The target is a transcriptional regulator of the AsnC family from Gammaproteobacteria, possibly a single domain of the full protein. The site takes in a largely hydrophobic patch of β-sheet and a strand that leads into a short helix near the C-terminus.

Target sequence: MSGVSAVVLIKAETGLVNELAQQLARLPGVTEVFSVAGRYDLVALVRVRENEDLAEVISHQIRKLEGVIGTETLIAFRVYTKEQLAAVVDVD

Starting design, a 63-residue minibinder: SLDELAERAVVLGVEKFRKESPDSIDPVEVFVSEEPKPYFNTFAIIINTEDGKGPYVREVPLN

Modelled complex:
């Protein structure tokens, strides 16, 4: 099944990172949430059927969550599975 | 083509990931995205691994 995948980089208020991570994980279309270091605090993997669903999750659902200071969205135009990576990277 | 650029970005990004984290578990999924402007011909490679250590993000500039 084809769909739309995105990686959402989230900057969170100090002290709310863990709580926000749990709330993100409950949102429809959010399949994984990672606590990270660097310019952002959290990374959410979002997988939905259509672009409109992606905009709804990111713009409406994520923005509703307390502690979200900012987001940056990287829309994936390709997703490689393990088998596909072996064909491309490990061509030996 | 975009397919060729994506493939090149994946190769370079995974190689960089392996050099920087030589004892990392192999990637199980890689997402390829364009970086937000102002960087032209720069791709973000988001590498997911089986062990749940979190995604690894690598920026890959292409010519």
């Amino acid at each position: 099944m084809s769909g739309v995948s995105a990686v959402v980089l989230i900057k969170a208020e100090t002290g709310l990172v863990n709580e926000l991570a749990q709330q993100l994980a409950r949102l429809p279309g959010v399949t994984e949430v990672f606590s990270v270091a660097g310019r952002y605090d959290l990374v959410a993997l979002v997988r939905v059927r259509e672009n409109e669903d992606l905009a709804e999750v990111i713009s409406h659902q994520i923005r509703k969550l307390e502690g979200v200071i900012g987001t940056e969205t990287l829309i994936a135009f390709r997703v490689y599975t393990k088998e596909q990576l072996a064909a491309v990277v490990d061509v030996d | 083509s975009l397919d060729e650029l994506a493939e090149r970005a994946v190769v370079l990004g995974v190689e960089k990931f392996r050099k920087e984290s030589p004892d990392s578990i192999d990637p199980v999924e890689v997402f390829v995205s364009e970086e937000p402007k102002p960087y032209f011909n720069t791709f973000a490679i988001i590498i997911n691994t089986e062990d749940g250590k979190g995604p690894y993000v690598r920026e890959v500039p292409l010519n």

Nothing here has been measured: all structures and effects on binding are computed predictions.

At the start, the binder's first strand pairs with the target's backbone between Phe77 and Lys82. The binder's helix lies against target Phe77, Tyr80, Val88 and Val89, and its other two strands meet the target's sheet. Every mutation is made in the binder, on the best design so far, called the current lead.

Is D3E+P27M a neutral change for predicted binding? No, it is beneficial, and this mutant becomes the current lead. In the helix, Glu3 keeps the salt bridge that Asp3 makes with target Arg78 and adds packing on target Phe77. In the first strand, Met27, like the proline it replaces, only grazes the target. However, the pairing slips by two residues: the backbone hydrogen bonds to target Tyr80 and Lys82 pass from binder Val30 and Val28 to Val28 and Asp26. Removing a proline, which lacks a backbone NH, may permit this, though the mutations arrive together.

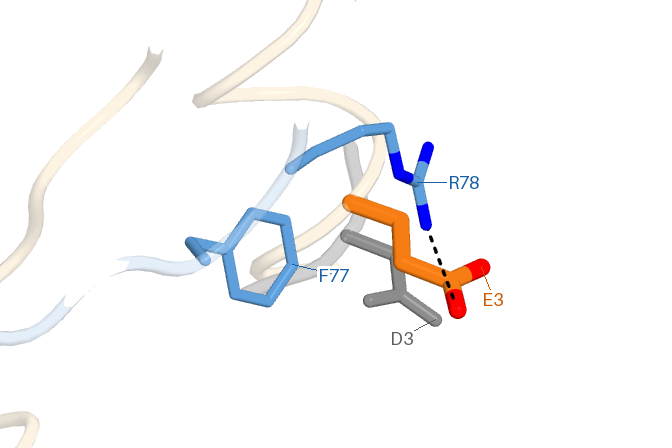
D3E beside target Phe77 and Arg78, with the old binder laid onto the new pose, the old side chain gray, the new one orange and target residues blue. In every panel, a dashed line is a polar contact in that particular model; the text follows the consensus of the predictions, so the two can differ.

Should the F40Y mutant bind worse than the current lead? No, the prediction is about the same, and the lead stays. Phe40, in the binder's second strand, only brushes target Arg39, and tyrosine makes no lasting contact, so the added hydroxyl seems to have little to offer.

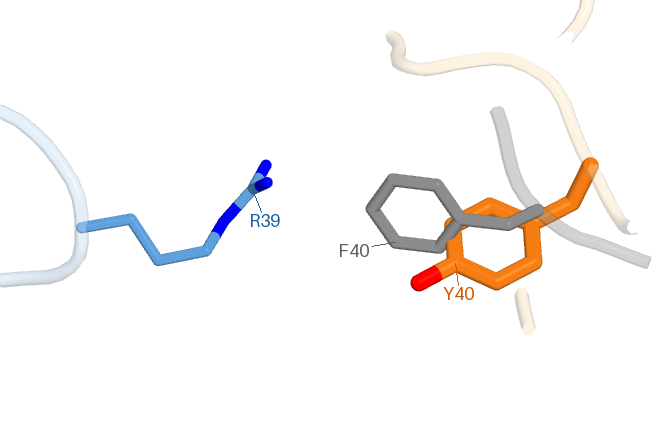
F40Y near target Arg39.

Would R18K+F40S be expected to bind better or worse than the current lead? Neither; it is about level and is not kept. Helix residue Arg18 lightly touches target Val89 and Asp90, whereas lysine packs on Asp90 and hydrogen-bonds to the backbone of target Asp90 and Asp92. Ser40 has no stable contact, again suggesting that this position contributes little.

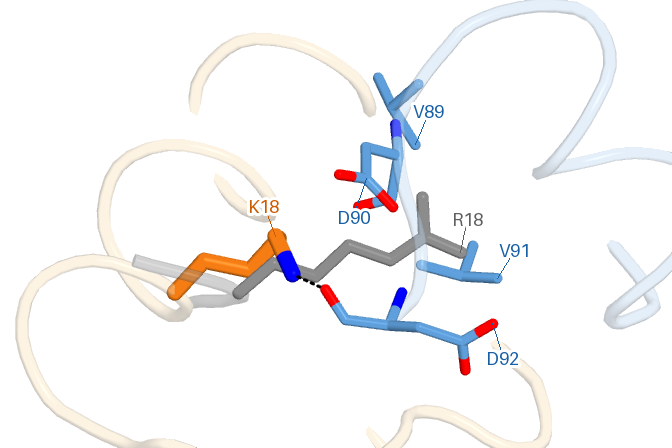
R18K with target Val89, Asp90, Val91 and Asp92.

Does E7P+V11A leave predicted binding unchanged? Yes, essentially, so the lead stands. Proline packs on target Val88 as binder Glu7 does, and position 11 only skims target Val88 and Val89 with either side chain. Proline often disrupts a helix, but appears tolerable at this spot.

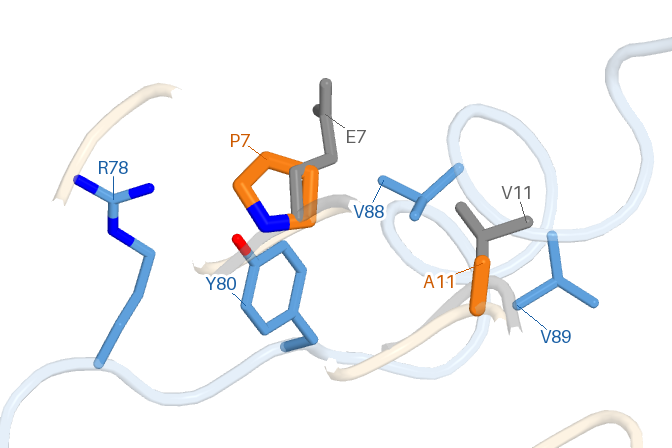
E7P+V11A with target Arg78, Tyr80, Val88 and Val89.

Is E3D expected to weaken binding relative to the current lead? No, it comes out about the same, and Glu3 stays. The shorter acid gives up packing on target Phe77 but retains the salt bridge to target Arg78. Since this reverses half of the first mutant at no clear cost, P27M probably accounts for that earlier gain.

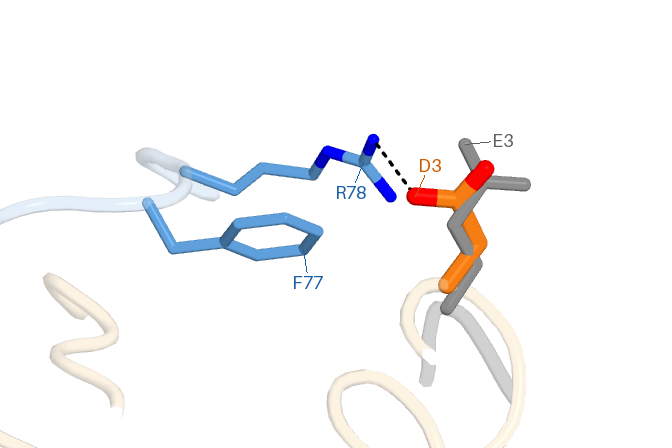
E3D beside target Phe77 and Arg78.

Would P55A bind better or worse than the current lead? Better, by prediction, and it becomes the new lead. In the binder's third strand, Pro55 rests on target Glu32, while alanine packs on target Phe34 and Val43. A methyl group suits those hydrophobic neighbors, and losing proline may also let the strand settle. Elsewhere, binder Asp26 gains a salt bridge to target Lys82, while binder Glu29 loses one to target Arg47.

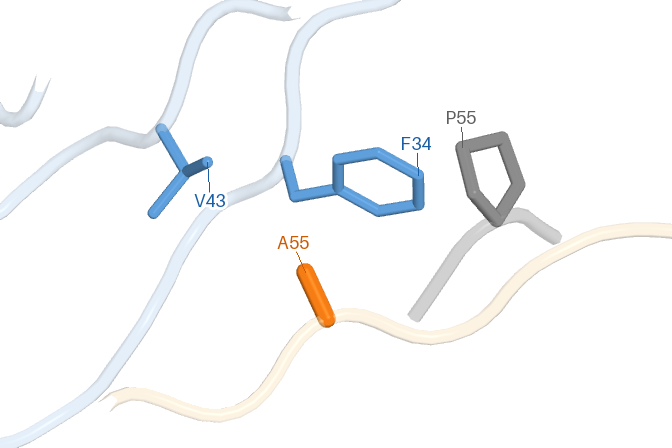
P55A with target Phe34 and Val43, the old binder laid onto the new pose.

Is F40Y+A55L neutral as far as modelled binding goes? Yes, and it is not carried forward. Tyr40 now hydrogen-bonds to target Arg39, and Leu55 packs on the same target Phe34 and Val43 as alanine. There seems to be room for a larger aliphatic side chain at 55, with no evident reward.

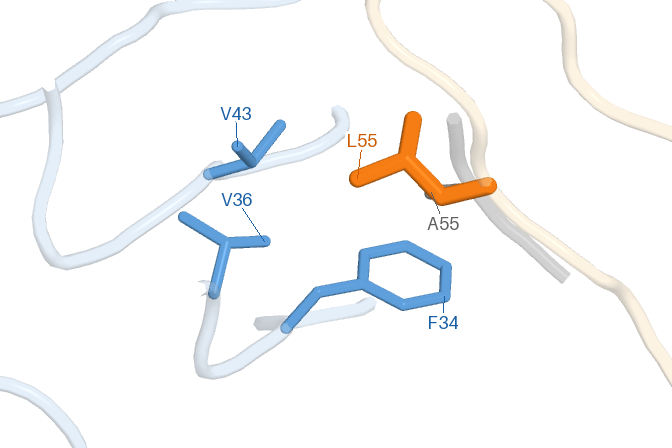
A55L with target Phe34, Val36 and Val43.

Should I46R+V57W bind worse than the current lead? Yes, it is predicted to be far worse and is dropped. In the second strand, Arg46 keeps isoleucine's packing on target Leu45 and forms a salt bridge with target Glu32, but sits near the like charge of target Arg47. In the third, Trp57 trades valine's contact with target Leu9 for target Val7, Phe34, Val43 and Leu45. Charge or bulk could each upset the fit against this hydrophobic sheet, and the pair cannot separate them.

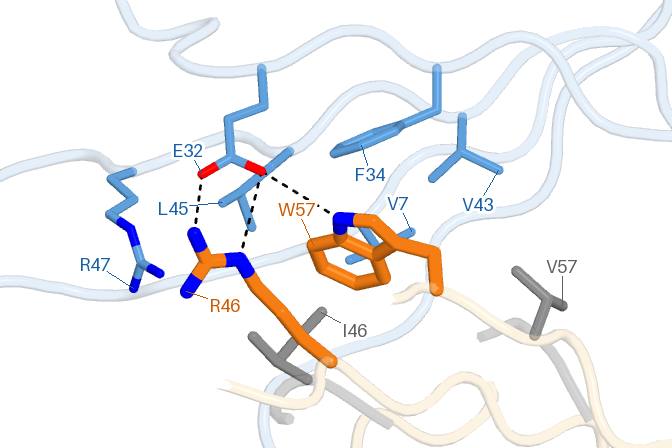
V57W+I46R with target Val7, Glu32, Phe34, Val43, Leu45 and Arg47, the old binder laid onto the new pose.

Is K53L+G54Y predicted to bind better or worse than the current lead? Better, and it takes over as lead. In the third strand, Leu53 loses lysine's salt bridge to target Glu32 but still packs on target Glu32 and Phe34. Tyr54, like glycine, hardly meets Phe34, and binder Glu29 regains its salt bridge to target Arg47. Leucine may suit the aromatic ring better, or replacing glycine may steady the strand; neither mutation is tested alone.

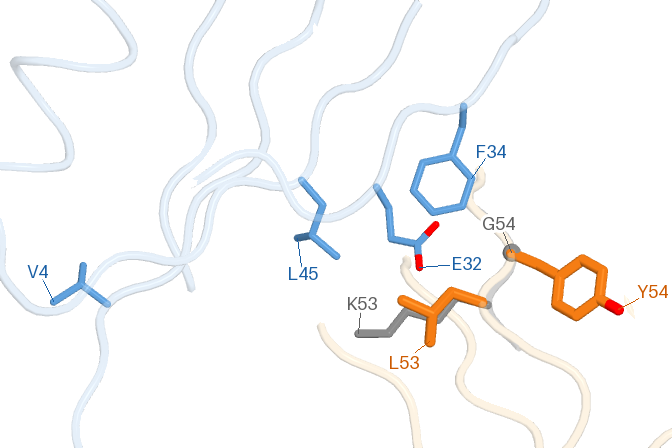
K53L+G54Y with target Val4, Glu32, Phe34 and Leu45.

Is K37S+A44V a neutral change in the prediction? No, it is detrimental, so the lead is unchanged. In the loop after the binder's first strand, Ser37 loses lysine's salt bridge to target Glu72. In the second strand, Ala44 touches only target Val7, while valine also reaches target Leu9 and Leu74. Binder Ile46 and Val57 lose their contacts with Val7 and Leu9, respectively. Either the missing charge or crowding could be responsible.

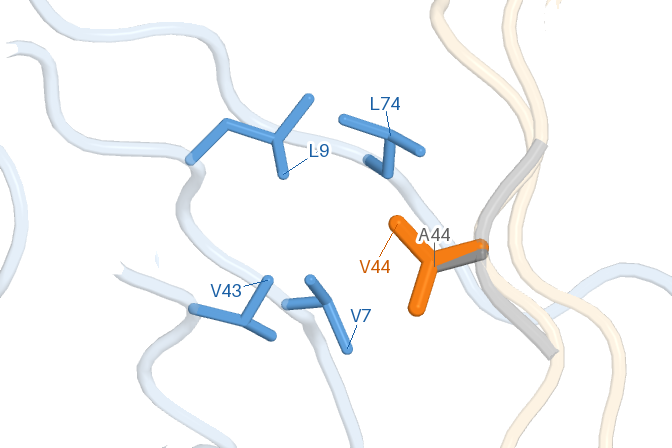
A44V with target Val7, Leu9, Val43 and Leu74.

Is E7Y+F31I expected to bind worse than the current lead? Yes, far worse, and it is discarded. Tyr7 keeps glutamate's packing on target Val88 and hydrogen-bonds to its backbone, but leaves target Tyr80. Phe31, in the first strand, nestles among target Ser5, Ala6, Val7, Leu45, Leu74, Ile75 and Ala76. Isoleucine picks up target Val4 but loses Ser5, Ala6 and Leu45. A poorly filled pocket is the likelier cause, although both mutations may contribute.

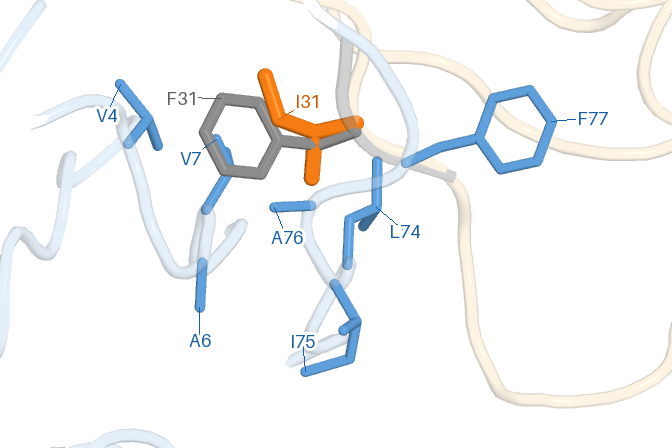
F31I with target Val4, Ala6, Val7, Leu74, Ile75, Ala76 and Phe77.

Would A55F bind better or worse than the current lead? The prediction is worse, so Ala55 stays. Alanine here touches just target Phe34, and the ring adds target Val7, Val36 and Val43. Yet binder Ile46 loses Val7, and the salt bridges from binder Glu3 and Asp26 disappear. The ring seems too bulky for a place that accepts leucine, gaining contacts at the expense of the overall fit.

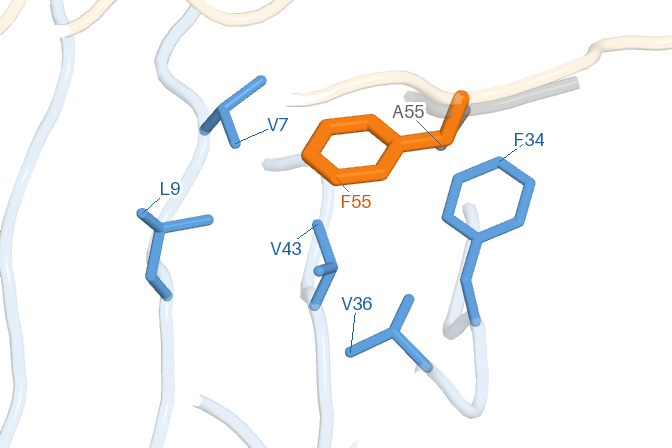
A55F with target Val7, Leu9, Phe34, Val36 and Val43.

Does S24W+F31I leave predicted binding as it is? No, it is strongly detrimental and is not kept. In the lead, loop residue Ser24 hydrogen-bonds to target Lys82 and binder Phe31 fills its pocket. The mutant cannot be placed reliably, so its contacts are unknown. Two large losses now share F31I, which points to the aromatic ring without isolating it.

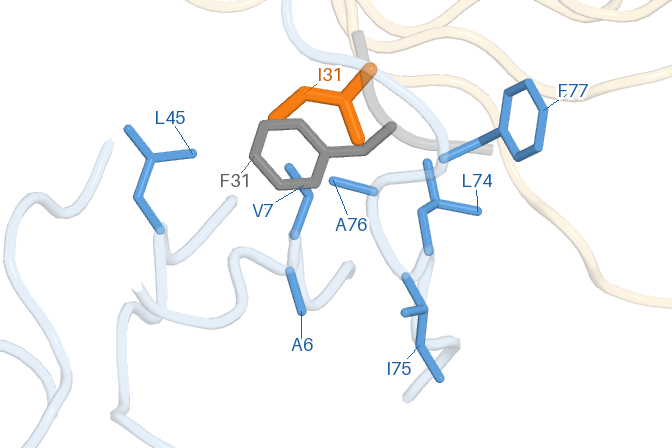
F31I with target Ala6, Val7, Leu45, Leu74, Ile75, Ala76 and Phe77.

Should S33I+K37H bind worse than the current lead? Yes, it is modelled as worse and is set aside. Both loop residues engage target Glu72, Ser33 through a hydrogen bond and Lys37 through a salt bridge. Isoleucine can only pack there and on target Leu74, and histidine makes no lasting contact. This acid appears to favor polar partners, though neither loss is tested separately.

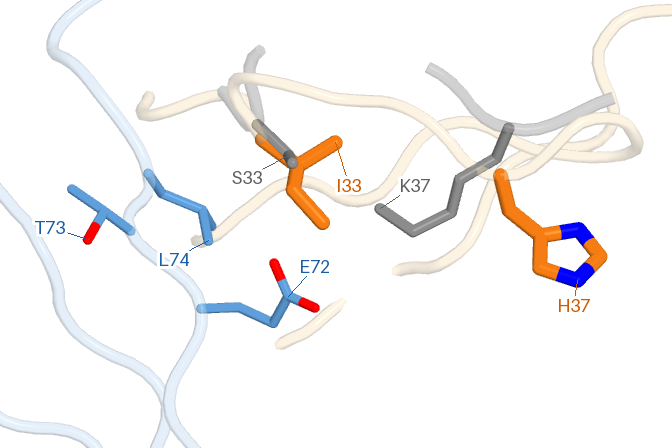
S33I+K37H with target Glu72, Thr73 and Leu74.

Would E3V+F43H be expected to bind better or worse than the current lead? Far worse, with no dependable pose, so the lead remains. Valine cannot form Glu3's salt bridge to target Arg78. Phe43, in the binder's second strand, only grazes target Leu74, so contacts alone hardly explain a loss this large. Histidine there might disturb the binder's own packing.

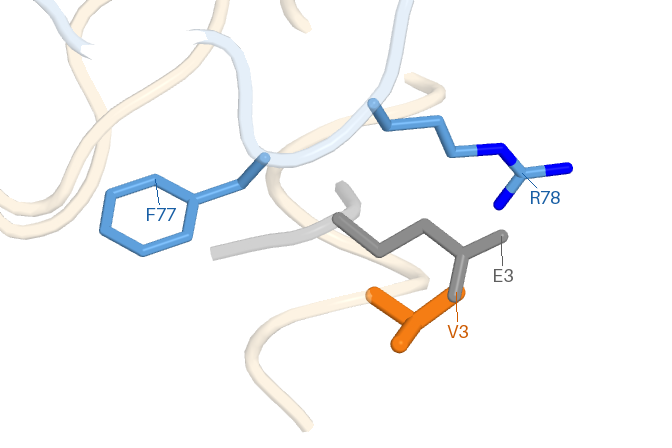
E3V beside target Phe77 and Arg78.

Is A44I neutral for predicted binding? No, it is severely detrimental, and Ala44 stays. Like valine earlier, isoleucine extends beyond target Val7 to Leu9 and Leu74, while binder Ile46 and Val57 lose their contacts with Val7 and Leu9. This single mutation suggests that the space is tight, and that a branched side chain props the two sheets apart.

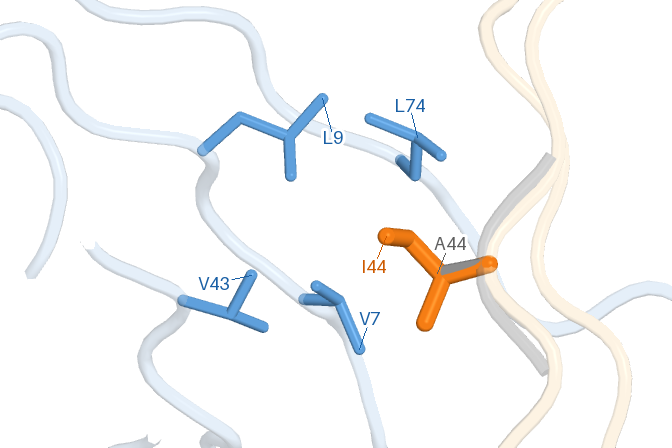
A44I with target Val7, Leu9, Val43 and Leu74.

Is Y54R+A55V predicted to bind worse than the current lead? No, about the same, and it is not adopted. Arg54 has as little contact with target Phe34 as tyrosine does, and Val55 packs on that ring as alanine does. Position 54 apparently needs no aromatic group, and a modest aliphatic side chain again fits at 55.

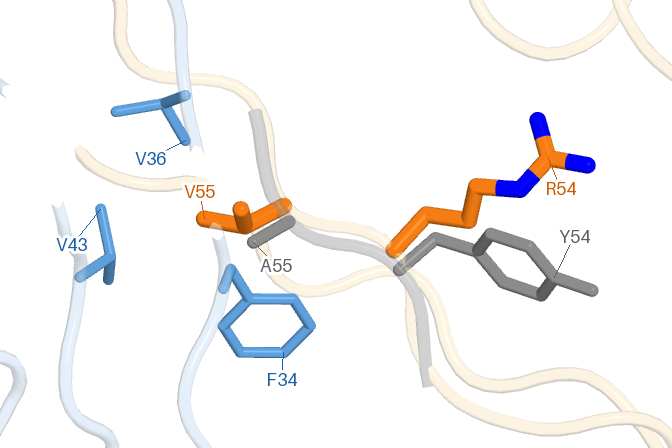
A55V+Y54R with target Phe34, Val36 and Val43.

Would L2V+E3L bind better or worse than the current lead? Neither; the prediction is about even, and the lead holds. Binder Val2 preserves leucine's packing on target Phe77. Leu3 gives up the salt bridge to target Arg78 but packs on both Arg78 and Phe77. That bridge therefore seems dispensable, which casts more suspicion on F43H in the E3V+F43H mutant.

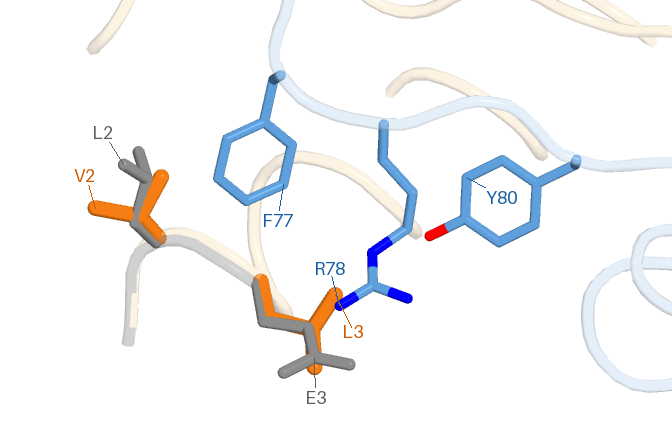
E3L+L2V with target Phe77, Arg78 and Tyr80.

Is E7W+V32F a neutral change for modelled binding? Yes, and it is not kept. Trp7 adds target Leu85 to glutamate's contacts with target Tyr80 and Val88. In the first strand, Phe32 retains valine's backbone hydrogen bond to target Ile75 and packing on target Phe77, and also packs on Ile75. Losses elsewhere, including binder Asp26's salt bridge to target Lys82, may offset these gains.

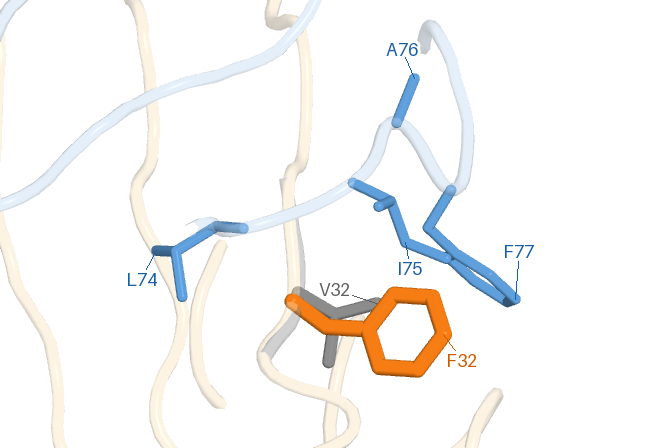
V32F with target Leu74, Ile75, Ala76 and Phe77.

The best design overall carries D3E+P27M+K53L+G54Y+P55A. It is predicted to bind far better than the starting design, with a confidently modelled interface.

Final design: SLEELAERAVVLGVEKFRKESPDSIDMVEVFVSEEPKPYFNTFAIIINTEDGLYAYVREVPLN

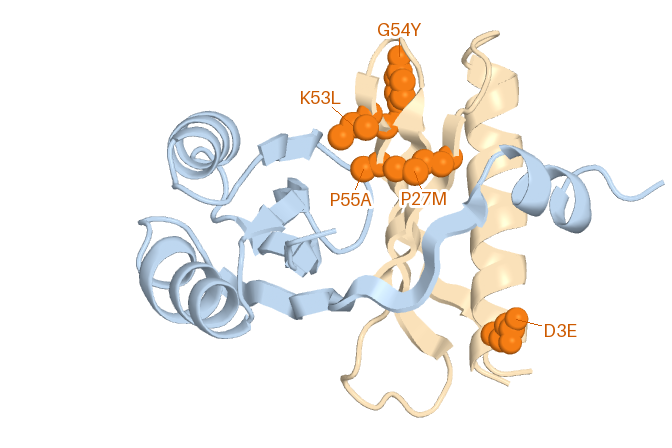
The whole final complex, with the target pale blue, the binder pale orange and the side chains that differ from the start as orange spheres.

For this target, the predictions favor a binder strand whose Val28, Val30 and Val32 pair with the target's backbone from Ile75 to Tyr80, with phenylalanine at 31 filling the neighboring pocket. Against the target's sheet, they favor alanine at binder position 44, a small or medium aliphatic residue at 55, and hydrophobic packing from Ile46, Leu53 and Val57. At the rim, they favor keeping binder Ser33 and Lys37 as polar partners for target Glu72. The binder's helix covers target Phe77, Tyr80, Val88 and Val89 and accepts varied side chains, as do binder positions 40 and 54.

The predictions disfavor proline at binder positions 27 and 55, a branched side chain at 44 and an aromatic ring at 55. On weaker evidence from paired mutations, they also disfavor replacing binder Phe31 or Phe43, or adding charge and bulk at 46 and 57. On this target's sheet, a side chain that fits tends to fare better in the predictions than one that merely touches more.